The target is an acetyltransferase-like isoleucine patch superfamily enzyme from Pseudomonadota.

Target sequence: MKVLVSNRWVVIFLYSLYSYCSNLLWVVLDMLPKFLRDLVFKLLFKKFGQGGMLDYRCFVRYPWRVSIGNNVDINRGCELYSSMQTTEGVIVLEDHVVLGPGVIIFSSSHDYGALDLPDISSPVRICRHAWVGGKSIILPGVVIGEGAVVGAGSVVTKDVPPYCVAVGNPARVIKKRQLNSEDA

Starting minibinder sequence: SRRERVRERLRANRGEDYTNEEYFEYFALQAAEDPEDEEEYLRSYEELGGDADEFYRRVAELQ

The predicted pose of the binder on its target:
Amino acid sequence: MKVLVSNRWVVIFLYSLYSYCSNLLWVVLDMLPKFLRDLVFKLLFKKFGQGGMLDYRCFVRYPWRVSIGNNVDINRGCELYSSMQTTEGVIVLEDHVVLGPGVIIFSSSHDYGALDLPDISSPVRICRHAWVGGKSIILPGVVIGEGAVVGAGSVVTKDVPPYCVAVGNPARVIKKRQLNSEDA
Amino acid sequence: SRRERVRERLRANRGEDYTNEEYFEYFALQAAEDPEDEEEYLRSYEELGGDADEFYRRVAELQ
């Protein structure tokens, strides 16, 4: 059994089958109303909380490695790429997280220091009340702190402290988040 | 590694604003990981009242 799984042809074939079925699933999900989608999401994800929305035209690879808390809004076109390569390749979105349109999150990558580009993975956690601006990219191993804001179009390669604003490629903290007095 | 221990300590802050000491650790960690931006991290460190000699010592400890 292990010999068959280690065969390159078998590995490519099995992945291609998964890729096809996964693509079909997400196409079908885009054809369903929210209440049916949410029922399917509760079965697919490790955790899929209430009160929020995973919008249309999103894609999630290996959703059983992804945890989504309560009141989380994932806007149109977001892509979450978790990993099955290690136990480390999970994605966690805590309560009240907002992902702007077209945000991409990777918990998987390749070791750039080796020419063969071996697979690596590291967990990503977006803490409660964080807001990730549209079209931003979050790289493996990053923690976005509670109440942090990532400006639109950013590439986040390192942790963002709580209640800070980070922008750019690579993203850097540019200021503390100024909360309204009501929330302060 | 020392960087990992600092990172874990900073991540143990479960959503409260960083204290000045946590910001000092954060900026030194970023400078150790991204030396080409060291000057910007030093500026941020000094804005919080940090000492430049202390900053460089923290960065050196993380090499």
């Amino acid at each position: 059994m292990k010999v068959l799984v280690s065969n390159r042809w078998v590995v490519i074939f099995l992945y291609s089958l998964y890729s096809y079925c996964s693509n079909l699933l997400w196409v079908v999900l885009d054809m369903l109303p929210k209440f049916l989608r949410d029922l399917v999401f509760k079965l697919l994800f490790k955790k899929f909380g209430q009160g929020g929305m995973l919008d249309y035209r999103c894609f999630v690879r290996y959703p059983w490695r992804v945890s989504i808390g309560n009141n989380v809004d994932i806007n149109r076109g977001c892509e979450l790429y978790s990993s099955m390569q290690t136990t480390e390749g999970v994605i966690v979105l805590e309560d009240h997280v907002v992902l702007g349109p077209g945000v991409i999150i990777f918990s998987s990558s390749h070791d750039y220091g080796a020419l063969d580009l071996p697979d690596i993975s590291s967990p990503v956690r977006i803490c409660r009340h964080a807001w990730v601006g549209g079209k931003s990219i979050i790289l493996p191993g990053v923690v976005i702190g509670e109440g942090a804001v990532v400006g639109a179009g950013s590439v986040v390669t390192k942790d963002v402290p709580p209640y800070c604003v980070a922008v750019g490629n690579p993203a850097r903290v540019i200021k503390k988040r100024q909360l309204n007095s009501e929330d302060a | 590694s020392r960087r990992e221990r600092v990172r874990e300590r900073l991540r143990a802050n479960r959503g409260e604003d960083y204290t000045n000491e946590e910001y000092f650790e954060y900026f030194a960690l970023q400078a150790a990981e991204d030396p080409e931006d060291e000057e910007e991290y030093l500026r941020s460190y000094e804005e919080l009242g940090g000492d430049a000699d202390e900053f460089y010592r923290r960065v050196a400890e993380l090499q």

All structures and all effects on binding described here come from computational predictions of the complex, not from measurement.

## Step 1: Glu33Gly

Glu33Gly, in the binder's second helix, is predicted to leave binding essentially unchanged. In the starting design, which serves as the first reference, Glu33 only grazes target Lys158, and glycine does the same. Removing the side chain and its charge has no evident cost, which suggests that the glutamate contributes little here. The reference stays as it is.

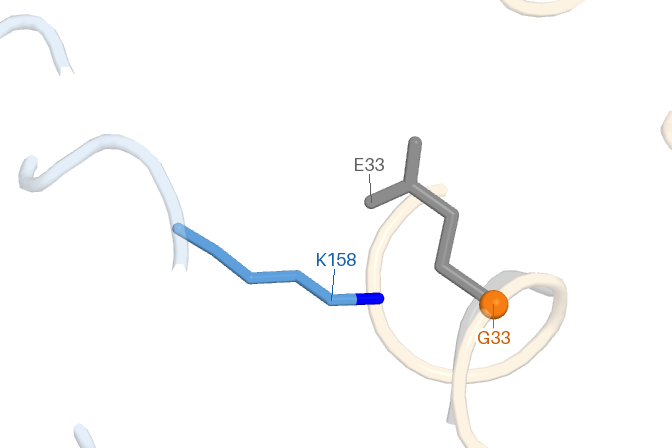
Glu33Gly beside target Lys158, with the old side chain in gray, the new residue in orange and the target in blue. Throughout, dashed lines are the polar contacts of just the one model drawn; a bond that most other predictions lack is treated as absent in the text.

## Step 2: Glu33Asp

Glu33Asp is computed to be neutral. Aspartate keeps the negative charge on a side chain one methylene shorter, and it rests against target Lys158 where glutamate makes only marginal contact. The closer fit brings no clear benefit, perhaps because binder Asp34 already forms a salt bridge with that lysine. The replacement is not carried forward.

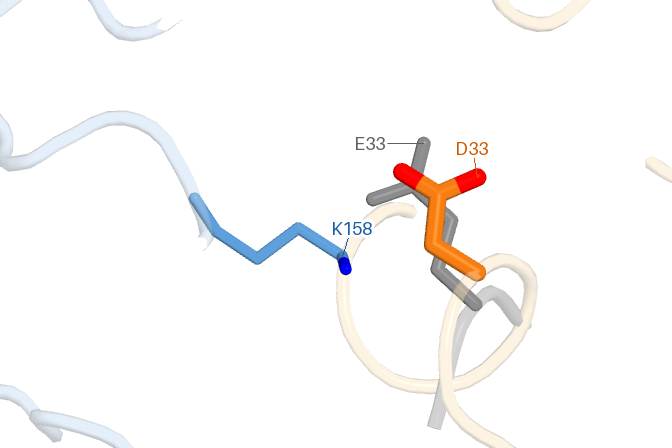
Glu33Asp shown with target Lys158.

## Step 3: Glu33Pro

Glu33Pro is predicted to weaken binding. The binder can no longer be placed reliably on the target, so there are no new contacts to interpret. Proline lacks a backbone amide hydrogen and restricts the chain's geometry. Since both glycine and aspartate are tolerated, distortion of the second helix is a likelier cause than loss of the glutamate. The reference keeps Glu33.

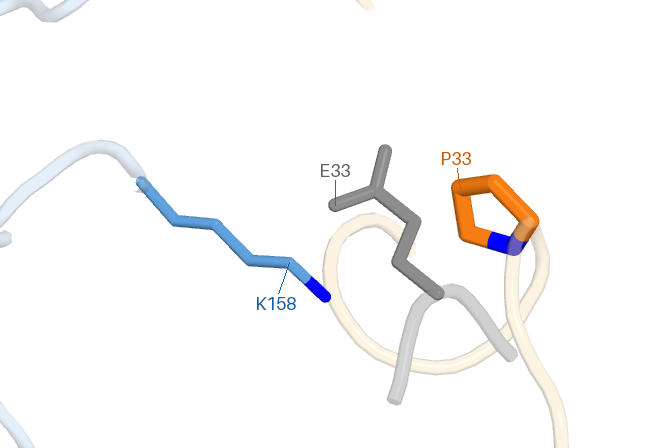
The Glu33Pro site and target Lys158.

## Step 4: Tyr26Trp

Tyr26Trp, also in the second helix, is computed to be unfavorable. In the reference, Tyr26 lies against target Pro161 and Val173 and forms a hydrogen bond to the backbone of target Asp159. With tryptophan, the prediction yields no dependable arrangement of the complex. The indole is larger and has no hydroxyl, so it may be unable to fit this surface while reaching the same backbone partner. Tyr26 is retained.

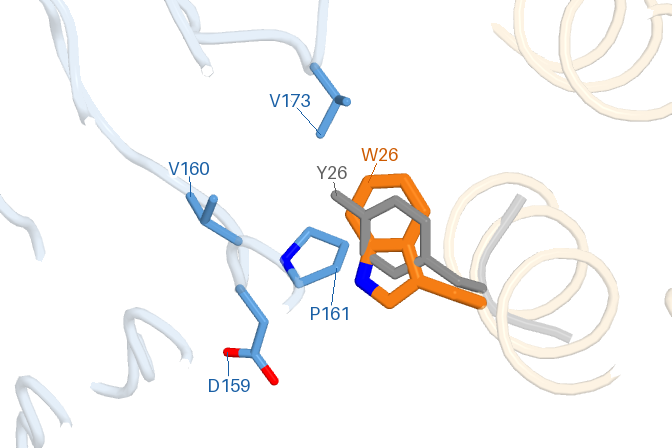
Tyr26Trp with target Asp159, Val160, Pro161 and Val173.

## Step 5: Asp17Glu

Asp17Glu, in the loop between the binder's first two helices, is predicted to strengthen binding. Both acids form a salt bridge with target Lys176, while elsewhere a bridge between binder Arg14 and target Glu94 disappears. The contacts alone therefore do not explain the gain, although the longer glutamate may reach the lysine with less strain on the loop. This variant becomes the reference.

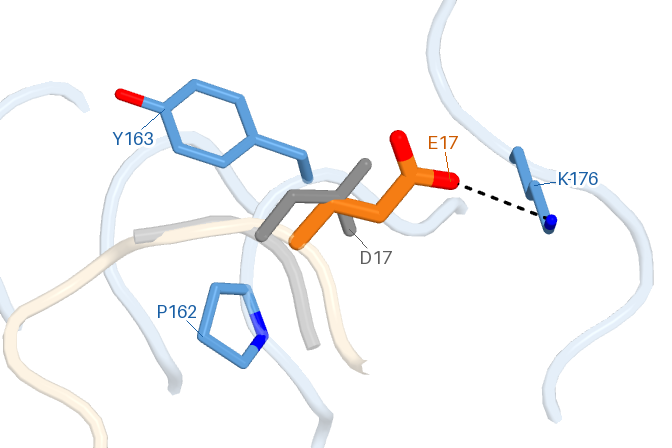
Asp17Glu near target Pro162, Tyr163 and Lys176.

## Step 6: Tyr18Arg

In the same loop, Tyr18Arg is computed to be strongly unfavorable. The ring of Tyr18 covers target Pro161 and Pro162, whereas the arginine variant has no well-defined position on the target. Proline rings pair well with aromatic faces, and a flexible, charged side chain is probably a poor substitute on this nonpolar patch. The replacement is discarded.

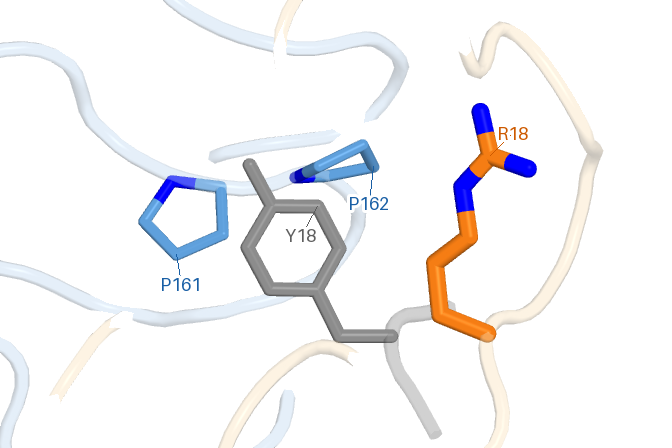
Tyr18Arg next to target Pro161 and Pro162.

## Step 7: Tyr18Trp

Tyr18Trp is predicted to weaken binding, though less than arginine does. Tryptophan still covers target Pro161 and Pro162, consistent with an aromatic ring suiting this site, but the salt bridge between binder Glu17 and target Lys176 is lost. The bulkier ring may shift the loop enough to draw its neighbor away from the lysine. Tyr18 remains in the reference.

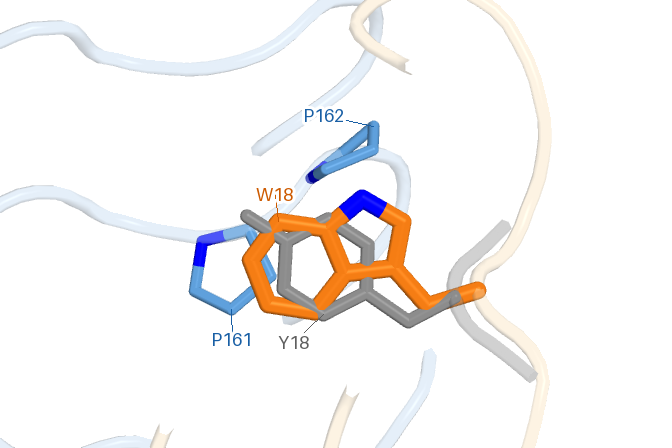
Tyr18Trp and the target pair Pro161 and Pro162.

## Step 8: Arg11Val

Arg11Val, in the first helix, is predicted to weaken binding greatly. Arg11 forms a hydrogen bond to the backbone of target Gly141, lies along target Val143 and makes a salt bridge with target Asp159. The valine variant cannot be positioned with confidence. Short and uncharged, valine can supply neither polar side-chain interaction, which probably accounts for much of the loss, and its branched shape is also less suited to a helix. Arg11 is kept.

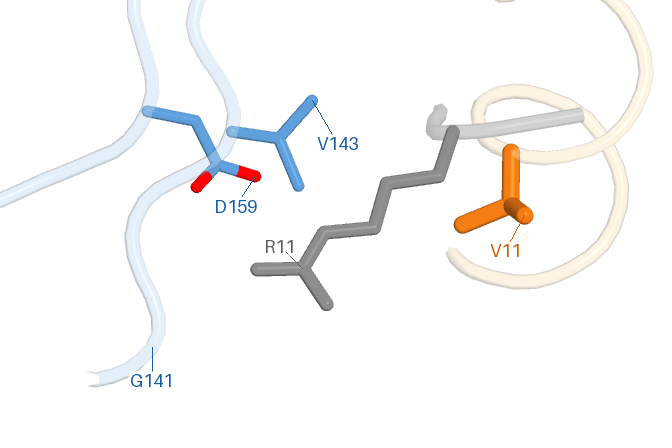
Arg11Val with target Gly141, Val143 and Asp159.

## Step 9: Arg14Met

Arg14Met, in the loop after the first helix, is computed to be favorable. In the reference, Arg14 merely brushes target Glu146. Methionine instead settles among target Val143, Gly145, Asp159, Val160, Pro161 and Pro162, and its backbone forms a hydrogen bond with that of Glu146. Elsewhere, binder Tyr23 gains a hydrogen bond to the backbone of target Pro162 and binder Leu48 meets target Lys176, while binder Gln30 no longer rests against target Lys158.

A flexible, uncharged side chain can apparently fill this largely nonpolar site, where burying an arginine would be costly. The replacement also removes a positive charge that, in the starting design, sits close to target Arg125 and Arg128. Met14 joins Glu17 in the new reference.

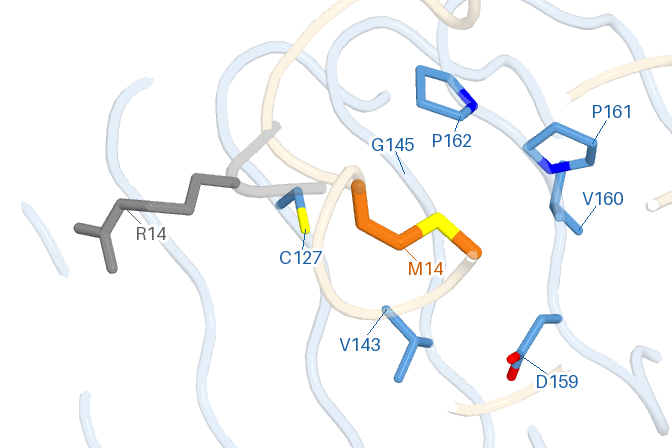
Arg14Met, with the old binder laid onto the new pose, among target residues including Val143, Gly145, Val160, Pro161 and Pro162.

## Step 10: Glu16Arg

The charge reversal Glu16Arg, in the same loop, is predicted to strengthen binding. Either residue makes only glancing contact with target Glu146 and Pro162, so direct contacts do not account for the result. One possibility is a longer-range electrostatic effect, in which repulsion from Glu146 gives way to attraction without a salt bridge forming. Arg16 is carried forward with Met14 and Glu17.

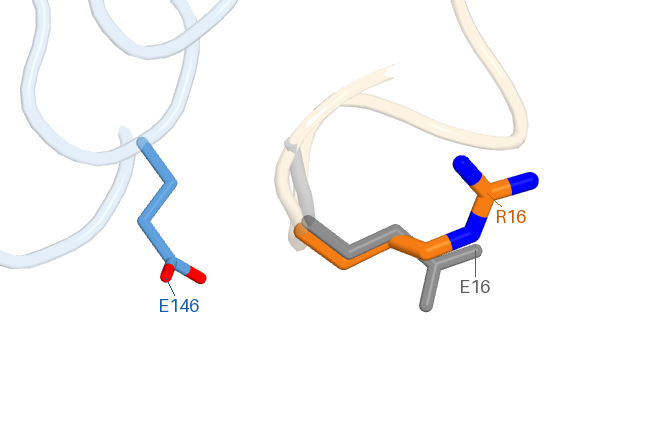
Glu16Arg shown with target Glu146.

## Step 11: Met14Asn

Met14Asn is computed to be unfavorable. Asparagine gives up methionine's contacts with target Val143, Gly145, Asp159, Pro161 and Pro162, and the backbone hydrogen bond with target Glu146 fades to a faint contact. Binder Tyr23 also loses its hydrogen bond to the Pro162 backbone. Like arginine, this polar residue stays out of the site, supporting the inference that methionine's nonpolar chain holds the loop in place. The reference retains Met14.

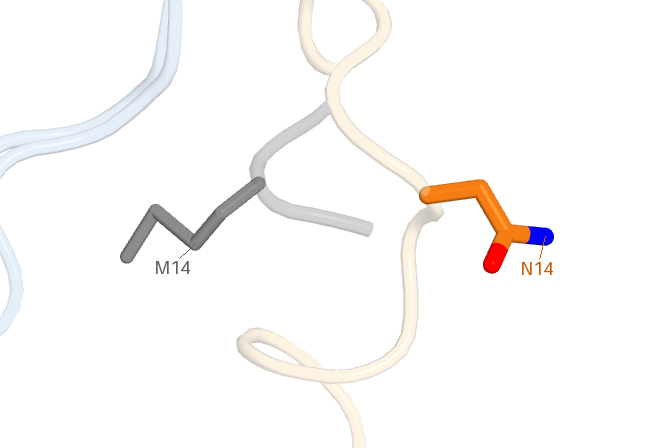
Met14Asn, with the old binder laid onto the new pose and no target residue near enough to be drawn.

## Step 12: Ser44Leu

In the third helix, Ser44Leu is predicted to strengthen binding. Serine has no persistent contact with the target, whereas leucine reaches Val173 on a target strand. Binder Phe27 loses its contact with that valine, so one nonpolar partner takes over from another. Leucine may cover Val173 more effectively, and its greater preference for helices could also help. The reference now includes Leu44.

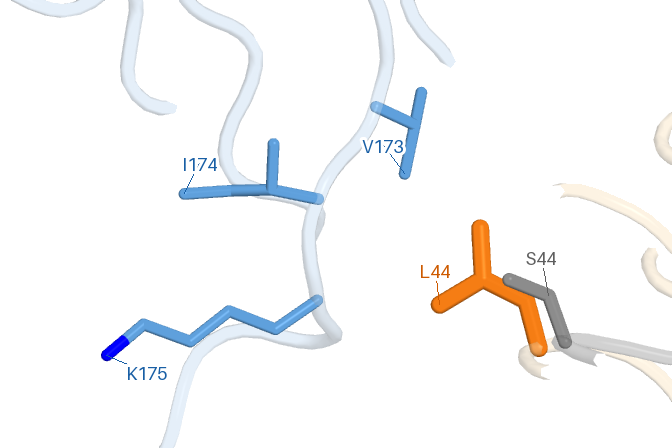
Ser44Leu beside target Val173, Ile174 and Lys175.

## Step 13: Leu44Ile

Leu44Ile makes no appreciable difference to predicted binding. Isoleucine keeps the contact with target Val173 and adds one with target Ile174, while binder Phe27 and Leu48 meet target Val173 and Lys176, respectively. In exchange, binder Met14 loses contact with target Val160 and Pro162, and binder Tyr26 loses its hydrogen bond to the backbone of target Asp159. Gains and losses appear to cancel, and Leu44 stays in the reference.

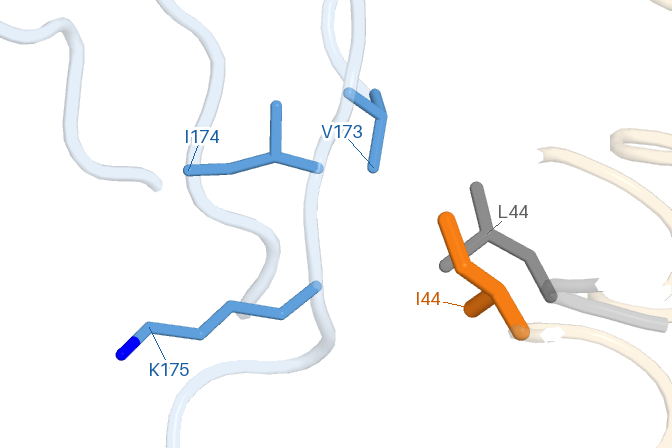
Leu44Ile with target Val173, Ile174 and Lys175.

## Step 14: Leu44Ala

Leu44Ala is computed to be unfavorable. Like serine, alanine makes no lasting contact with the target. Binder Phe27 returns to target Val173 and binder Tyr23 meets target Pro161, but these do not make up the difference, and binder Met14 loses contact with target Val160. Because alanine also favors helices, leucine's advantage more likely comes from its nonpolar reach than from helix stabilization alone. The replacement is not adopted.

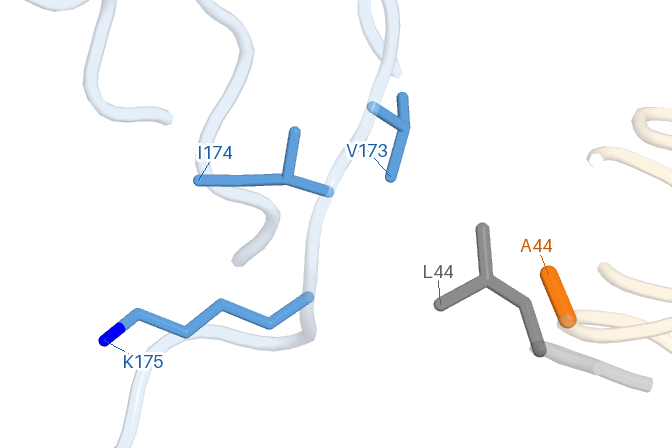
The Leu44Ala site and target Val173, Ile174 and Lys175.

## Step 15: Tyr18Val

Tyr18Val is predicted to weaken binding substantially. Valine touches target Pro162 but no longer reaches target Pro161, and binder Glu17 loses its salt bridge with target Lys176, as it does with tryptophan at position 18. Nonpolar character alone thus seems insufficient. Of the residues tried, only tyrosine spans both prolines while leaving the neighboring bridge intact. The reference is unchanged.

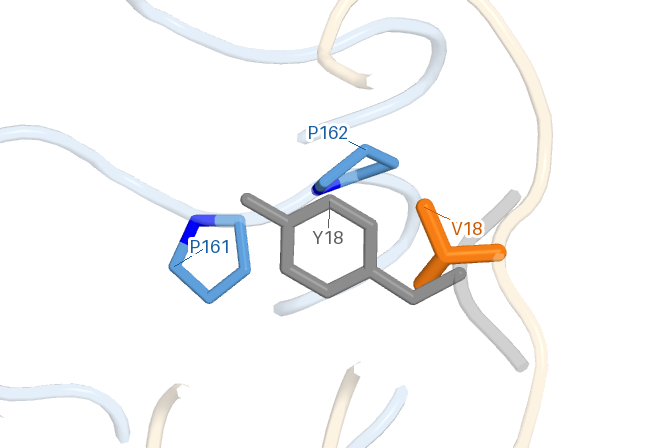
Tyr18Val alongside target Pro161 and Pro162.

## Final design

The best design overall is the reference established in step 12, which carries Arg14Met/Glu16Arg/Asp17Glu/Ser44Leu. Together these replacements are predicted to strengthen binding greatly relative to the starting design, and the interface is modelled with confidence.

Final sequence: SRRERVRERLRANMGREYTNEEYFEYFALQAAEDPEDEEEYLRLYEELGGDADEFYRRVAELQ

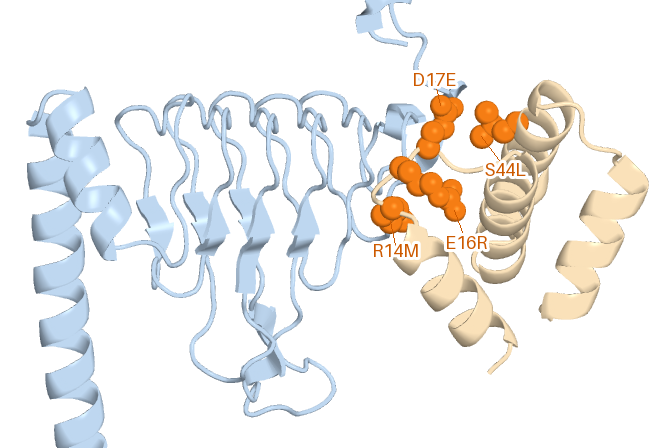
The whole final complex, with the target in pale blue, the binder in pale orange and the side chains that differ from the start as orange spheres.

## What the predictions favor

The predictions favor a binder that covers the target's nonpolar surface at Val143, Pro161, Pro162 and Val173, forms hydrogen bonds to the nearby backbone, and pairs with the surrounding charges. At binder position 11 they favor arginine, which engages target Gly141, Val143 and Asp159 at once. Position 14 does best with the long, flexible, nonpolar methionine, and position 44 with leucine or isoleucine, either of which reaches target Val173. Tyrosine is preferred at position 18, across the two target prolines, and at position 26, where it combines nonpolar contact with a hydrogen bond to the target backbone.

Around this core, glutamate is favored over aspartate at binder position 17, opposite target Lys176, and arginine over glutamate at position 16, near target Glu146, although the reasons remain uncertain. In the final model, binder Asp34 and Asp37 pair with target Lys158 and Arg172, and binder Tyr23 and Arg43 form hydrogen bonds to the target backbone, but no step tests these four positions. Binder Glu33 also pairs with Lys158 in that model, yet glycine and aspartate serve about equally well in the starting design.

The largest predicted penalties come from arginine or valine at binder position 18 and valine at 11. The predictions also argue against enlarging Tyr18 or Tyr26 to tryptophan, placing arginine or asparagine at 14, leaving a small side chain at 44, and introducing proline into the helix at 33.